Designing a nanobody against a pentapeptide repeat protein

The target is a pentapeptide repeat-containing protein from Nostocales: MQAAEFSNANMELTNFTGADLRGAILSASVMTKSNLHKADLTNAMVDQVNLTGADLSDAVLKEALLFRATFNNVNITGADFTDAILDKAQIKELCQKASGVNSKTNVETRNSLGCR

The starting nanobody, numbered sequentially along its chain, is: QVQLQESGGGLVQAGGSLTLSCAVSGLNSDYWIMGWFRQAPGKEREFVAAILAAYGLTYYTDSVKGRFTISRDNAKNTVFLQMNSLKPEDTAVYYCAARGFRFGFRSFVRGSPAYWGQGTQVTVSS

Computed backbone of the complex, before any changes:
Amino acid sequence: MQAAEFSNANMELTNFTGADLRGAILSASVMTKSNLHKADLTNAMVDQVNLTGADLSDAVLKEALLFRATFNNVNITGADFTDAILDKAQIKELCQKASGVNSKTNVETRNSLGCR
Amino acid sequence: QVQLQESGGGLVQAGGSLTLSCAVSGLNSDYWIMGWFRQAPGKEREFVAAILAAYGLTYYTDSVKGRFTISRDNAKNTVFLQMNSLKPEDTAVYYCAARGFRFGFRSFVRGSPAYWGQGTQVTVSS
Repeated sequence: MQAAEFSNANMELTNFTGADLRGAILSASVMTKSNLHKADLTNAMVDQVNLTGADLSDAVLKEALLFRATFNNVNITGADFTDAILDKAQIKELCQKASGVNSKTNVETRNSLGCR
Repeated sequence: QVQLQESGGGLVQAGGSLTLSCAVSGLNSDYWIMGWFRQAPGKEREFVAAILAAYGLTYYTDSVKGRFTISRDNAKNTVFLQMNSLKPEDTAVYYCAARGFRFGFRSFVRGSPAYWGQGTQVTVSS
């Protein structure tokens, strides 16, 4: 299968706007301040990724593996986290900043995280 | 080439226990979903339990929660299903199954694993 392999990579400030990252292996990479606006991360391995300051607005993260990823100062407006694998602390943190509706899937970010 | 082989099935009285094993070969990554399905006579095959190998995360169908435990022995490439407090309704052929994580765990649970074992019979007498 054709999935991008970026594990342990330094991808700080990288522009992934609109990128097709479905099934990508990003484990343990540095993606600080990267632009993932409208990126498709469906079924991606995003575990242990440092996303501090990244732009995930309007991204699709359906069924993505996000265990131990870091979300400090991340923009998640309109991101779709449907069935993403997150722990309870990550969900609590993301719910504090969740807003908007995904332009591709029409799913509310808050609903996708199960916030309330 | 991925190969799955179940063992450990048999006849057991209600309230008893069994451990099923699935020998796994051909998997080269910890980003696999592995698990168990079962098919009772005259019924469709149904999801029982799954494990995401990388983090040991487990998922169970409601009817087996608290009674069944799925686990993996990485050193021996074996997936286990410990079945306790068995009931006659647990009688079925049990199948080991696997699918790459990138293809979706929802598809796995809905019965679309990429690889299947040949099955092992579990019979629970009342």

Every structure and outcome here is a model's prediction, untested by experiment.

Problem: A variant should at least equal the parent, the best design so far. Is the nanobody with Y31H and R102K predicted to clear that bar?

Solution: Yes, it roughly matches the parent, which is kept. In CDR1, Y31 hydrogen-bonds to the target's S27 and D47, whereas histidine only rests against target I25 and M45. In CDR3, position 102 trades contact with target A3 and G23 for a backbone hydrogen bond to N43. Losses and gains may offset each other.

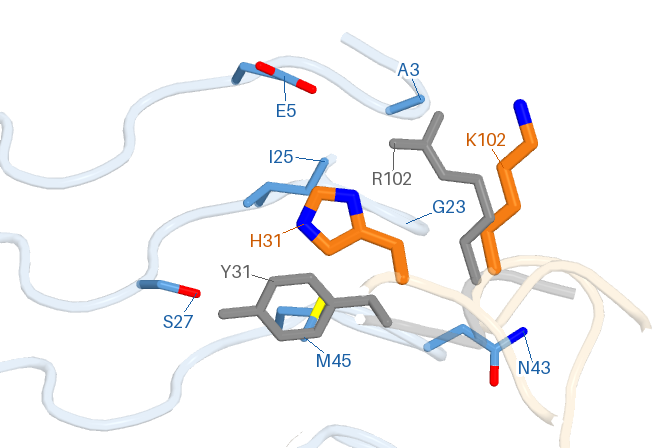
Y31H and R102K near target G23, S27, N43 and M45, with old side chains gray, new ones orange and target residues blue. These views use one predicted model apiece and draw its polar contacts as dashes; the text follows the consensus of the predictions, so the two can differ.

Problem: Would P113A count as affinity-maturing in the model?

Solution: Yes, predicted affinity improves, and this becomes the parent. Neither residue at this CDR3 position steadily touches the target, so contacts do not explain the gain.

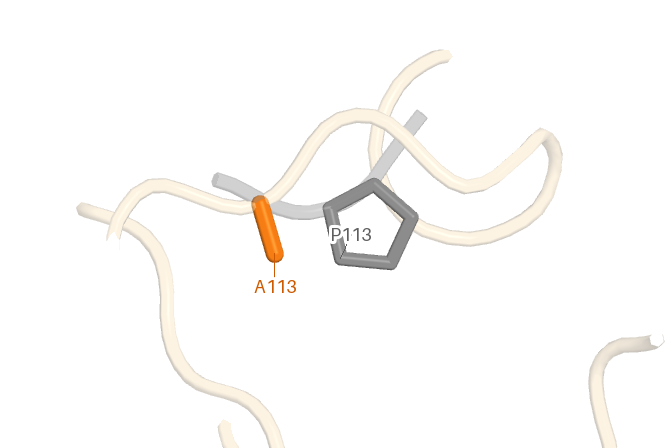
P113A, with no target residue close enough to draw.

Problem: Are L52Y and R102F together predicted to strengthen or weaken binding?

Solution: To weaken it greatly. In the parent, L52 of CDR2 lies against target L65, and R102 meets target A3, G23 and N43. The variant cannot be placed reliably, so poor accommodation of the rings is only a guess.

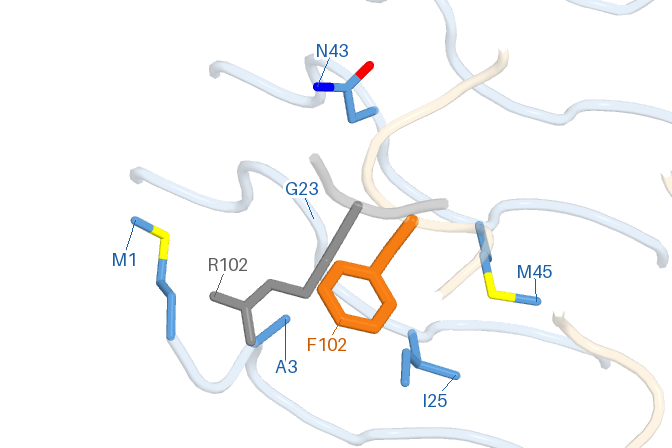
R102F near target A3, G23, N43 and M45.

Problem: True or false: Y55E, L57Y, F105G and R106W together favor predicted binding.

Solution: False; they strongly disfavor it, and the binding mode becomes uncertain. The parent's Y55 hydrogen-bonds to target D47 and Q48, L57 touches target F67, the backbones of F105 and R106 bond to target E63, and R106 forms a salt bridge with target D83. Adding an acid near D47 while removing the positive charge near D83 plausibly hurts.

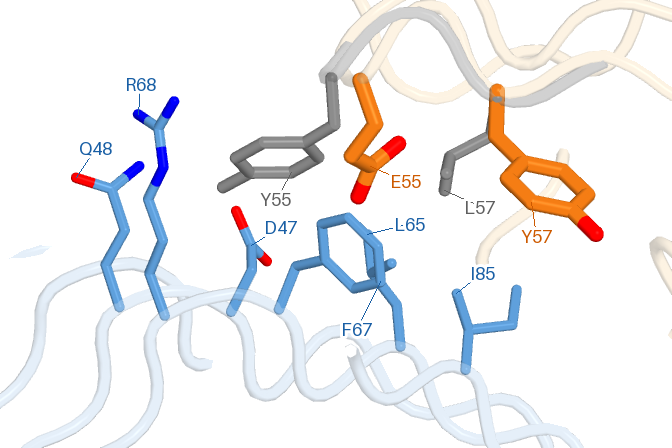
Y55E and L57Y laid onto the parent's pose, near target D47, Q48 and F67.

Problem: Is the F101L variant a weaker or stronger partner in the model?

Solution: Apparently neither, so F101 stays. Leucine keeps this CDR3 position's contacts with target M45, L65 and I85, though it loses N43, and binder L52 leaves target L65. This greasy patch seems to accept a nonpolar side chain without a ring.

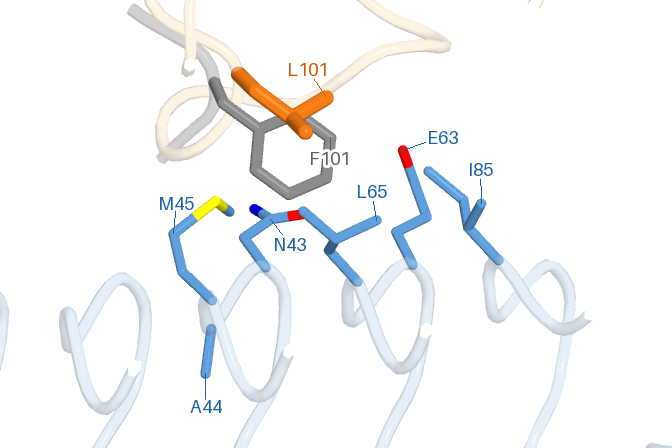
F101L near target N43, M45, L65 and I85.

Problem: Is a variant with A54I and L57I expected to at least equal the parent?

Solution: Yes, it surpasses it, and both CDR2 mutations carry forward. I54 grazes target D47, where alanine made no steady contact, and I57 keeps leucine's contact with target F67. The beta-branched side chains may fit or steady the loop better, but their contributions cannot be separated.

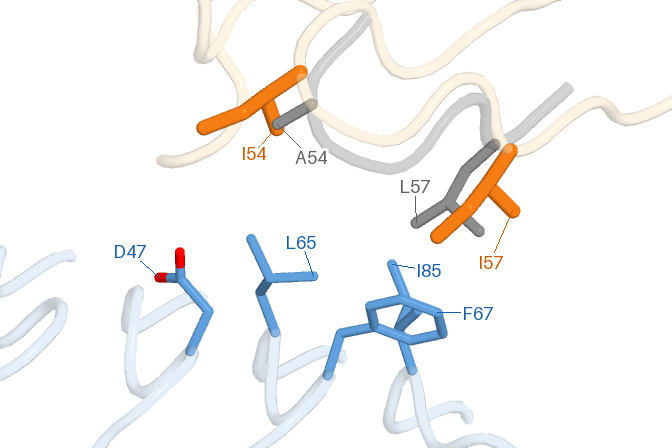
A54I and L57I near target D47, L65 and F67.

Problem: Would R102Y mature predicted affinity?

Solution: No, it erodes it. Tyrosine keeps target G23 and reaches M1, Q2 and A3, but the backbone hydrogen bond to target N43 disappears. A rigid ring may hold the backbone less suitably than flexible arginine, despite touching more of the target.

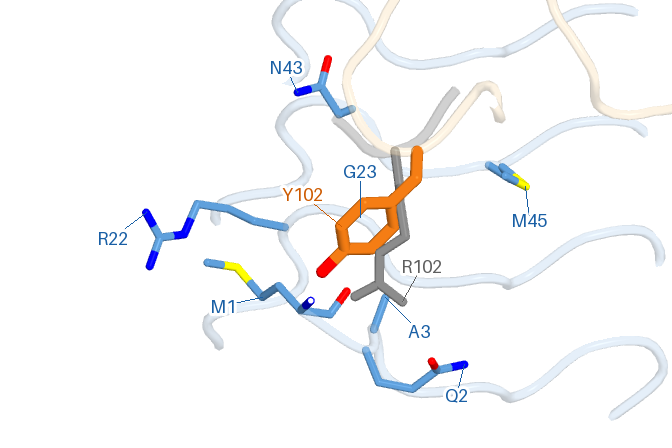
R102Y near target M1, Q2, A3, G23 and N43.

Problem: Are Y31R, I57L, F101L and R102V predicted to strengthen or weaken binding?

Solution: To weaken it sharply. R31 gains a salt bridge with target E5 but gives up tyrosine's bonds to S27 and D47. L57 leaves target F67, L101 keeps only target M45, and V102 loses the bond to target N43. The new charge pair seemingly cannot repay such widespread losses.

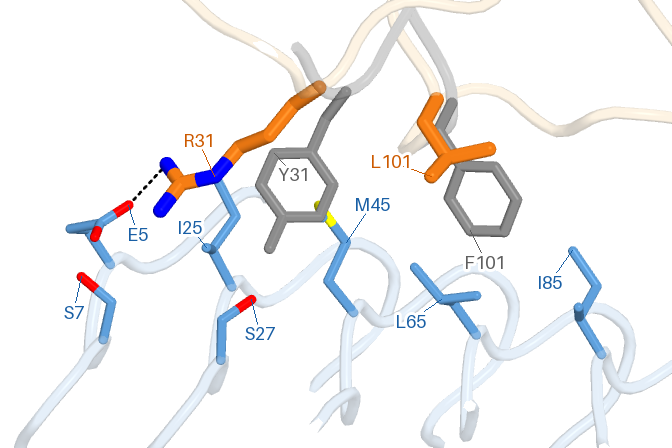
Y31R and F101L near target E5, S27, M45 and L65.

Problem: True or false: Y31Q with G104S favors binding in the model.

Solution: False; the pair disfavors it heavily, leaving no dependable placement. Glutamine lacks the ring that Y31 lays against target M45, D47 and L65. G104 only brushes target N43 and E63, but serine may restrict the shape of CDR3. Either could be responsible.

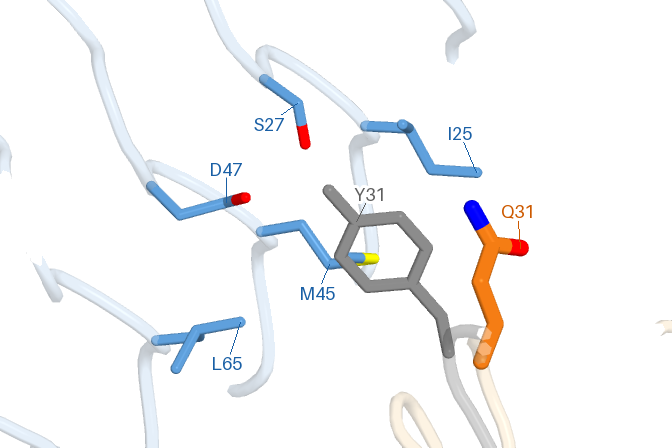
Y31Q near target S27, M45, D47 and L65.

Problem: Do F101Y and G104R make a weaker or stronger predicted partner?

Solution: Much weaker, it appears. R104 gains a hydrogen bond to target N43, but Y101 loses target A64 and I85, and binder F105 and R106 lose their backbone bonds to target E63. This suggests that CDR3 shifts to accommodate the larger residues.

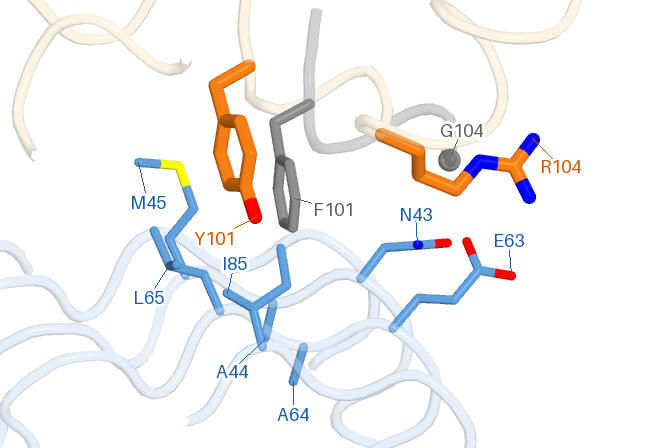
F101Y and G104R near target N43, E63, L65 and I85.

Problem: Does a variant with L52Y and F103A match or beat the parent in the model?

Solution: No, it falls far short. Y52 adds target I85 to its L65 contact, while position 103 still just skims target N43. Binder Y31, however, loses target D47 and L65. Crowding by Y52 would fit both steps containing it, though neither tests it alone.

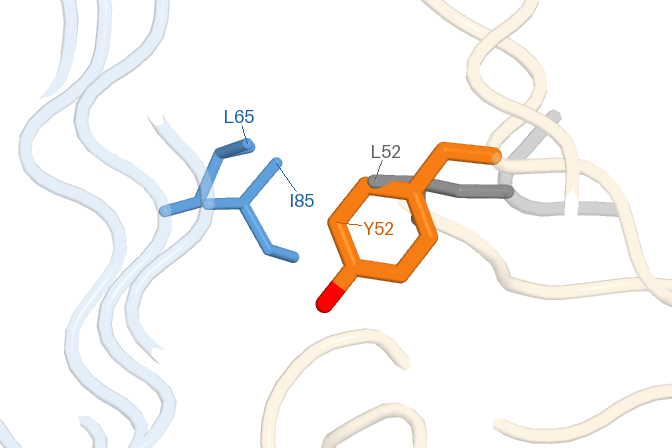
L52Y near target L65 and I85.

Problem: Would D30N, G100P, F105L and V109L together be affinity-maturing, as modelled?

Solution: Yes, predicted affinity rises, and all four enter the parent. L105 keeps the bond to target E63, which uses the backbone and so need not depend on phenylalanine. The other positions make no steady target contact before or after. Proline might stiffen CDR3, but the contacts reveal no cause.

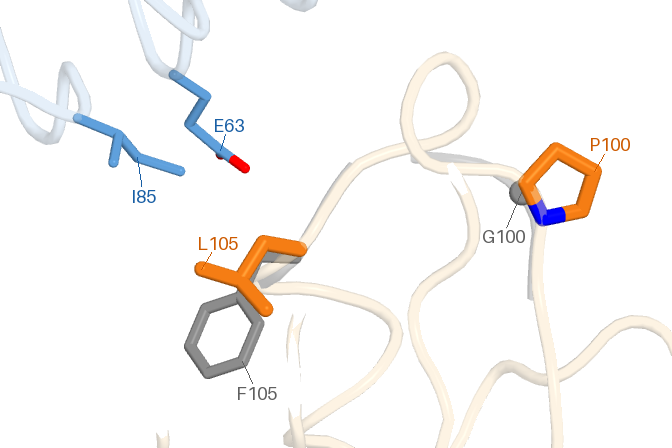
F105L and G100P near target E63 and I85.

Problem: Are Y55E, F101Y, R102K and G104A predicted to strengthen or weaken binding?

Solution: To weaken it severely, with no trustworthy arrangement of the complex. Glutamate again replaces the tyrosine that bonds to target D47 and Q48 and covers L65 and F67. Repulsion from D47 is plausible, but the CDR3 mutations facing target N43 and M45 may also contribute.

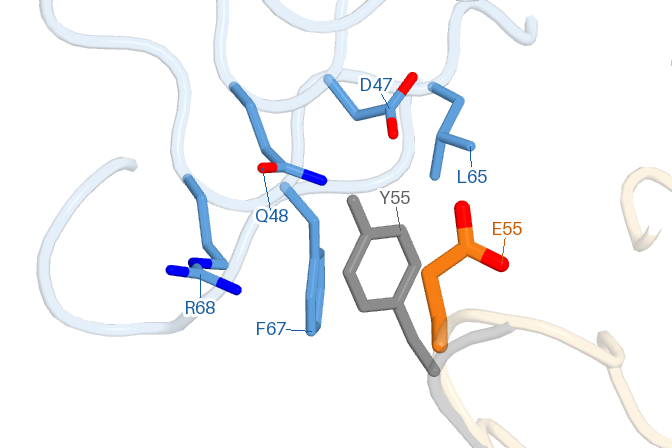
Y55E laid onto the parent's pose, near target D47, Q48, L65 and F67.

Problem: True or false: F103L favors predicted binding.

Solution: False; it is about unaffected, and F103 stays. Both residues make only glancing contact with target N43, so the ring seems dispensable.

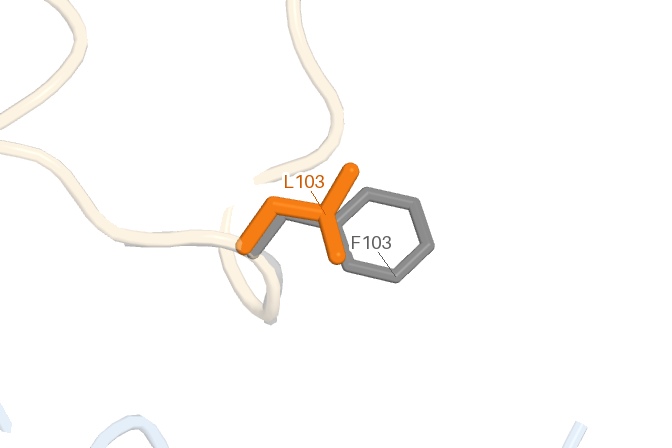
F103L, with no target residue close enough to draw.

Problem: Do S29F, N30D, L109I and A113P give a weaker or stronger partner in the model?

Solution: Weaker, it appears. None of these positions steadily touches the target in the parent, and afterward only D30 brushes target M45. Yet binder Y31 moves toward target I25 and loses its bonds to S27 and D47, suggesting a disturbed CDR1. Undoing the helpful P113A may add to the cost.

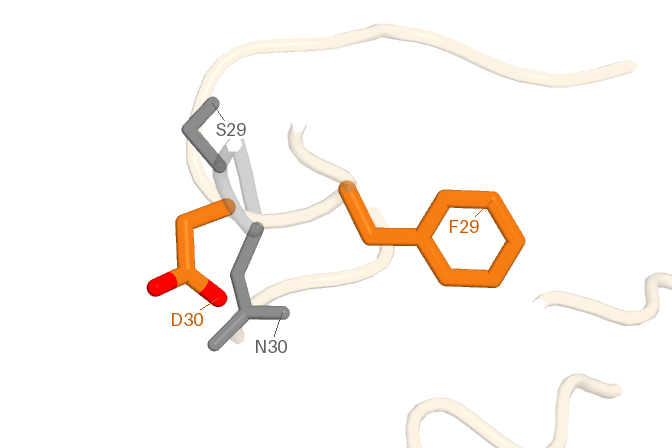
N30D and S29F, with no target residue close enough to draw.

Problem: Is a variant with R99S and S112G expected to be at least as good as the parent?

Solution: Yes, it is about equal, though not adopted. Neither CDR3 position steadily engages the target in either form. Binder L52 slips off target L65 without evident cost.

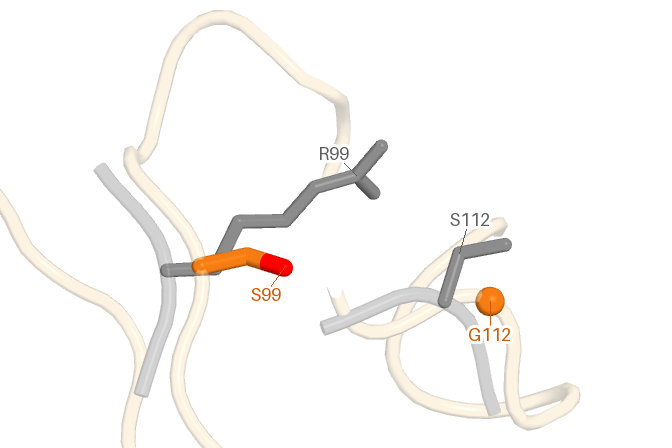
R99S and S112G, with no target residue close enough to draw.

Problem: Would Y55T, F101Y, L105I and R106Y mature predicted affinity?

Solution: No, they erode it substantially. T55 keeps only target F67, losing the bonds to D47 and Q48. Y106 replaces the salt bridge to target D83 with a hydrogen bond. I105 still bonds to target E63, and Y101 gains a bond to its backbone, but binder Y31, L52 and I57 all lose contacts. The losses probably outweigh the new bonds.

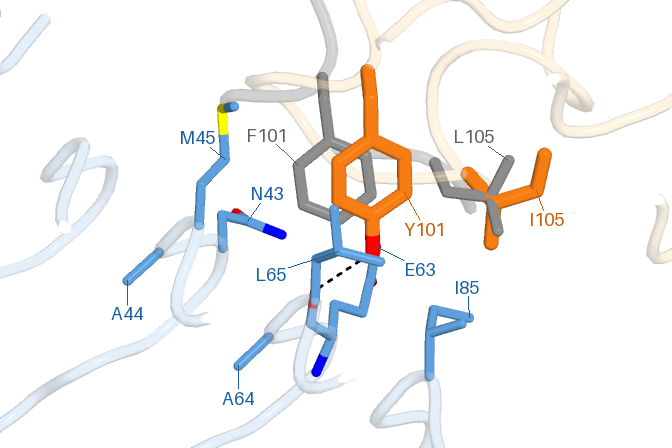
F101Y and L105I near target M45, E63, L65 and I85.

Problem: Are F101Y and F103M predicted to strengthen or weaken binding?

Solution: To weaken it. Y101 hydrogen-bonds to the backbone of target E63 but loses M45, while M103 skims target N43 as phenylalanine did. The hydroxyl may suit this nonpolar patch poorly: every variant with F101Y fares worse, although always alongside other mutations.

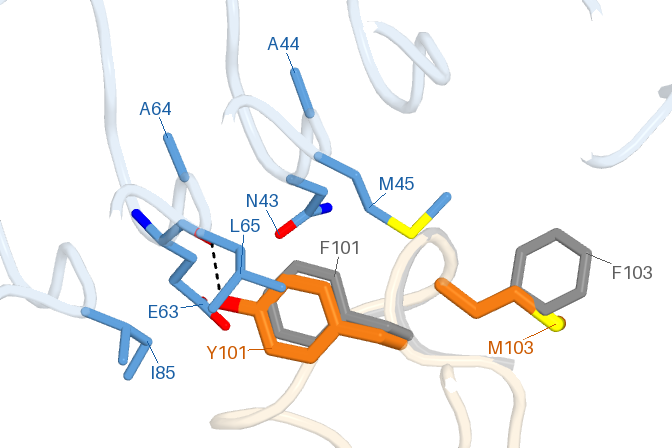
F101Y and F103M near target M45, E63, L65 and I85.

The best design carries D30N, A54I, L57I, G100P, F105L, V109L and P113A. It is predicted to bind far better than the start, with a confidently modelled interface: QVQLQESGGGLVQAGGSLTLSCAVSGLNSNYWIMGWFRQAPGKEREFVAAILAIYGITYYTDSVKGRFTISRDNAKNTVFLQMNSLKPEDTAVYYCAARPFRFGLRSFLRGSAAYWGQGTQVTVSS

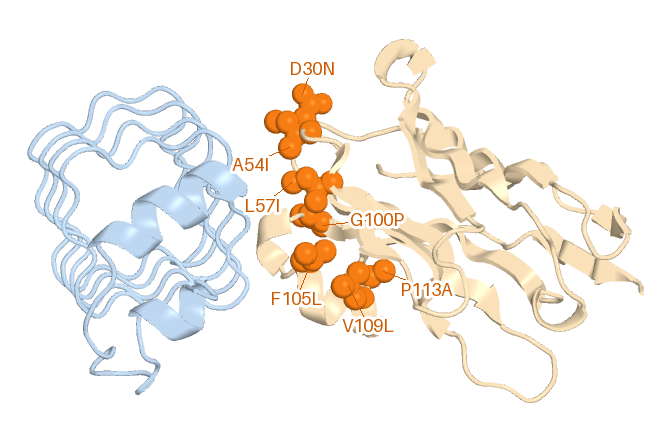
The final complex, with the target pale blue, the nanobody pale orange and side chains that differ from the start as orange spheres.

For this target, the predictions favor tyrosines at binder positions 31 and 55, which hydrogen-bond to target D47 and to S27 or Q48 while covering nonpolar surface. Histidine at 31 is tolerated alongside R102K. The target's hydrophobic M45, L65, F67 and I85 suit nonpolar partners: leucine at 52, isoleucine at 57, and phenylalanine or leucine at 101. A long, basic side chain is favored at 102, where the backbone bonds to target N43, and arginine at 106 pairs with target D83. The backbones of 105 and 106 hold target E63. Alanine is preferred to proline at 113, despite making no steady contact.

The predictions disfavor tyrosine at 102 and, on evidence from combined mutations only, tyrosine at 52 or 101, an acid at 55, and replacing G104. They also caution against gaining a new contact at the expense of the existing hydrogen bonds to target D47, N43 and E63.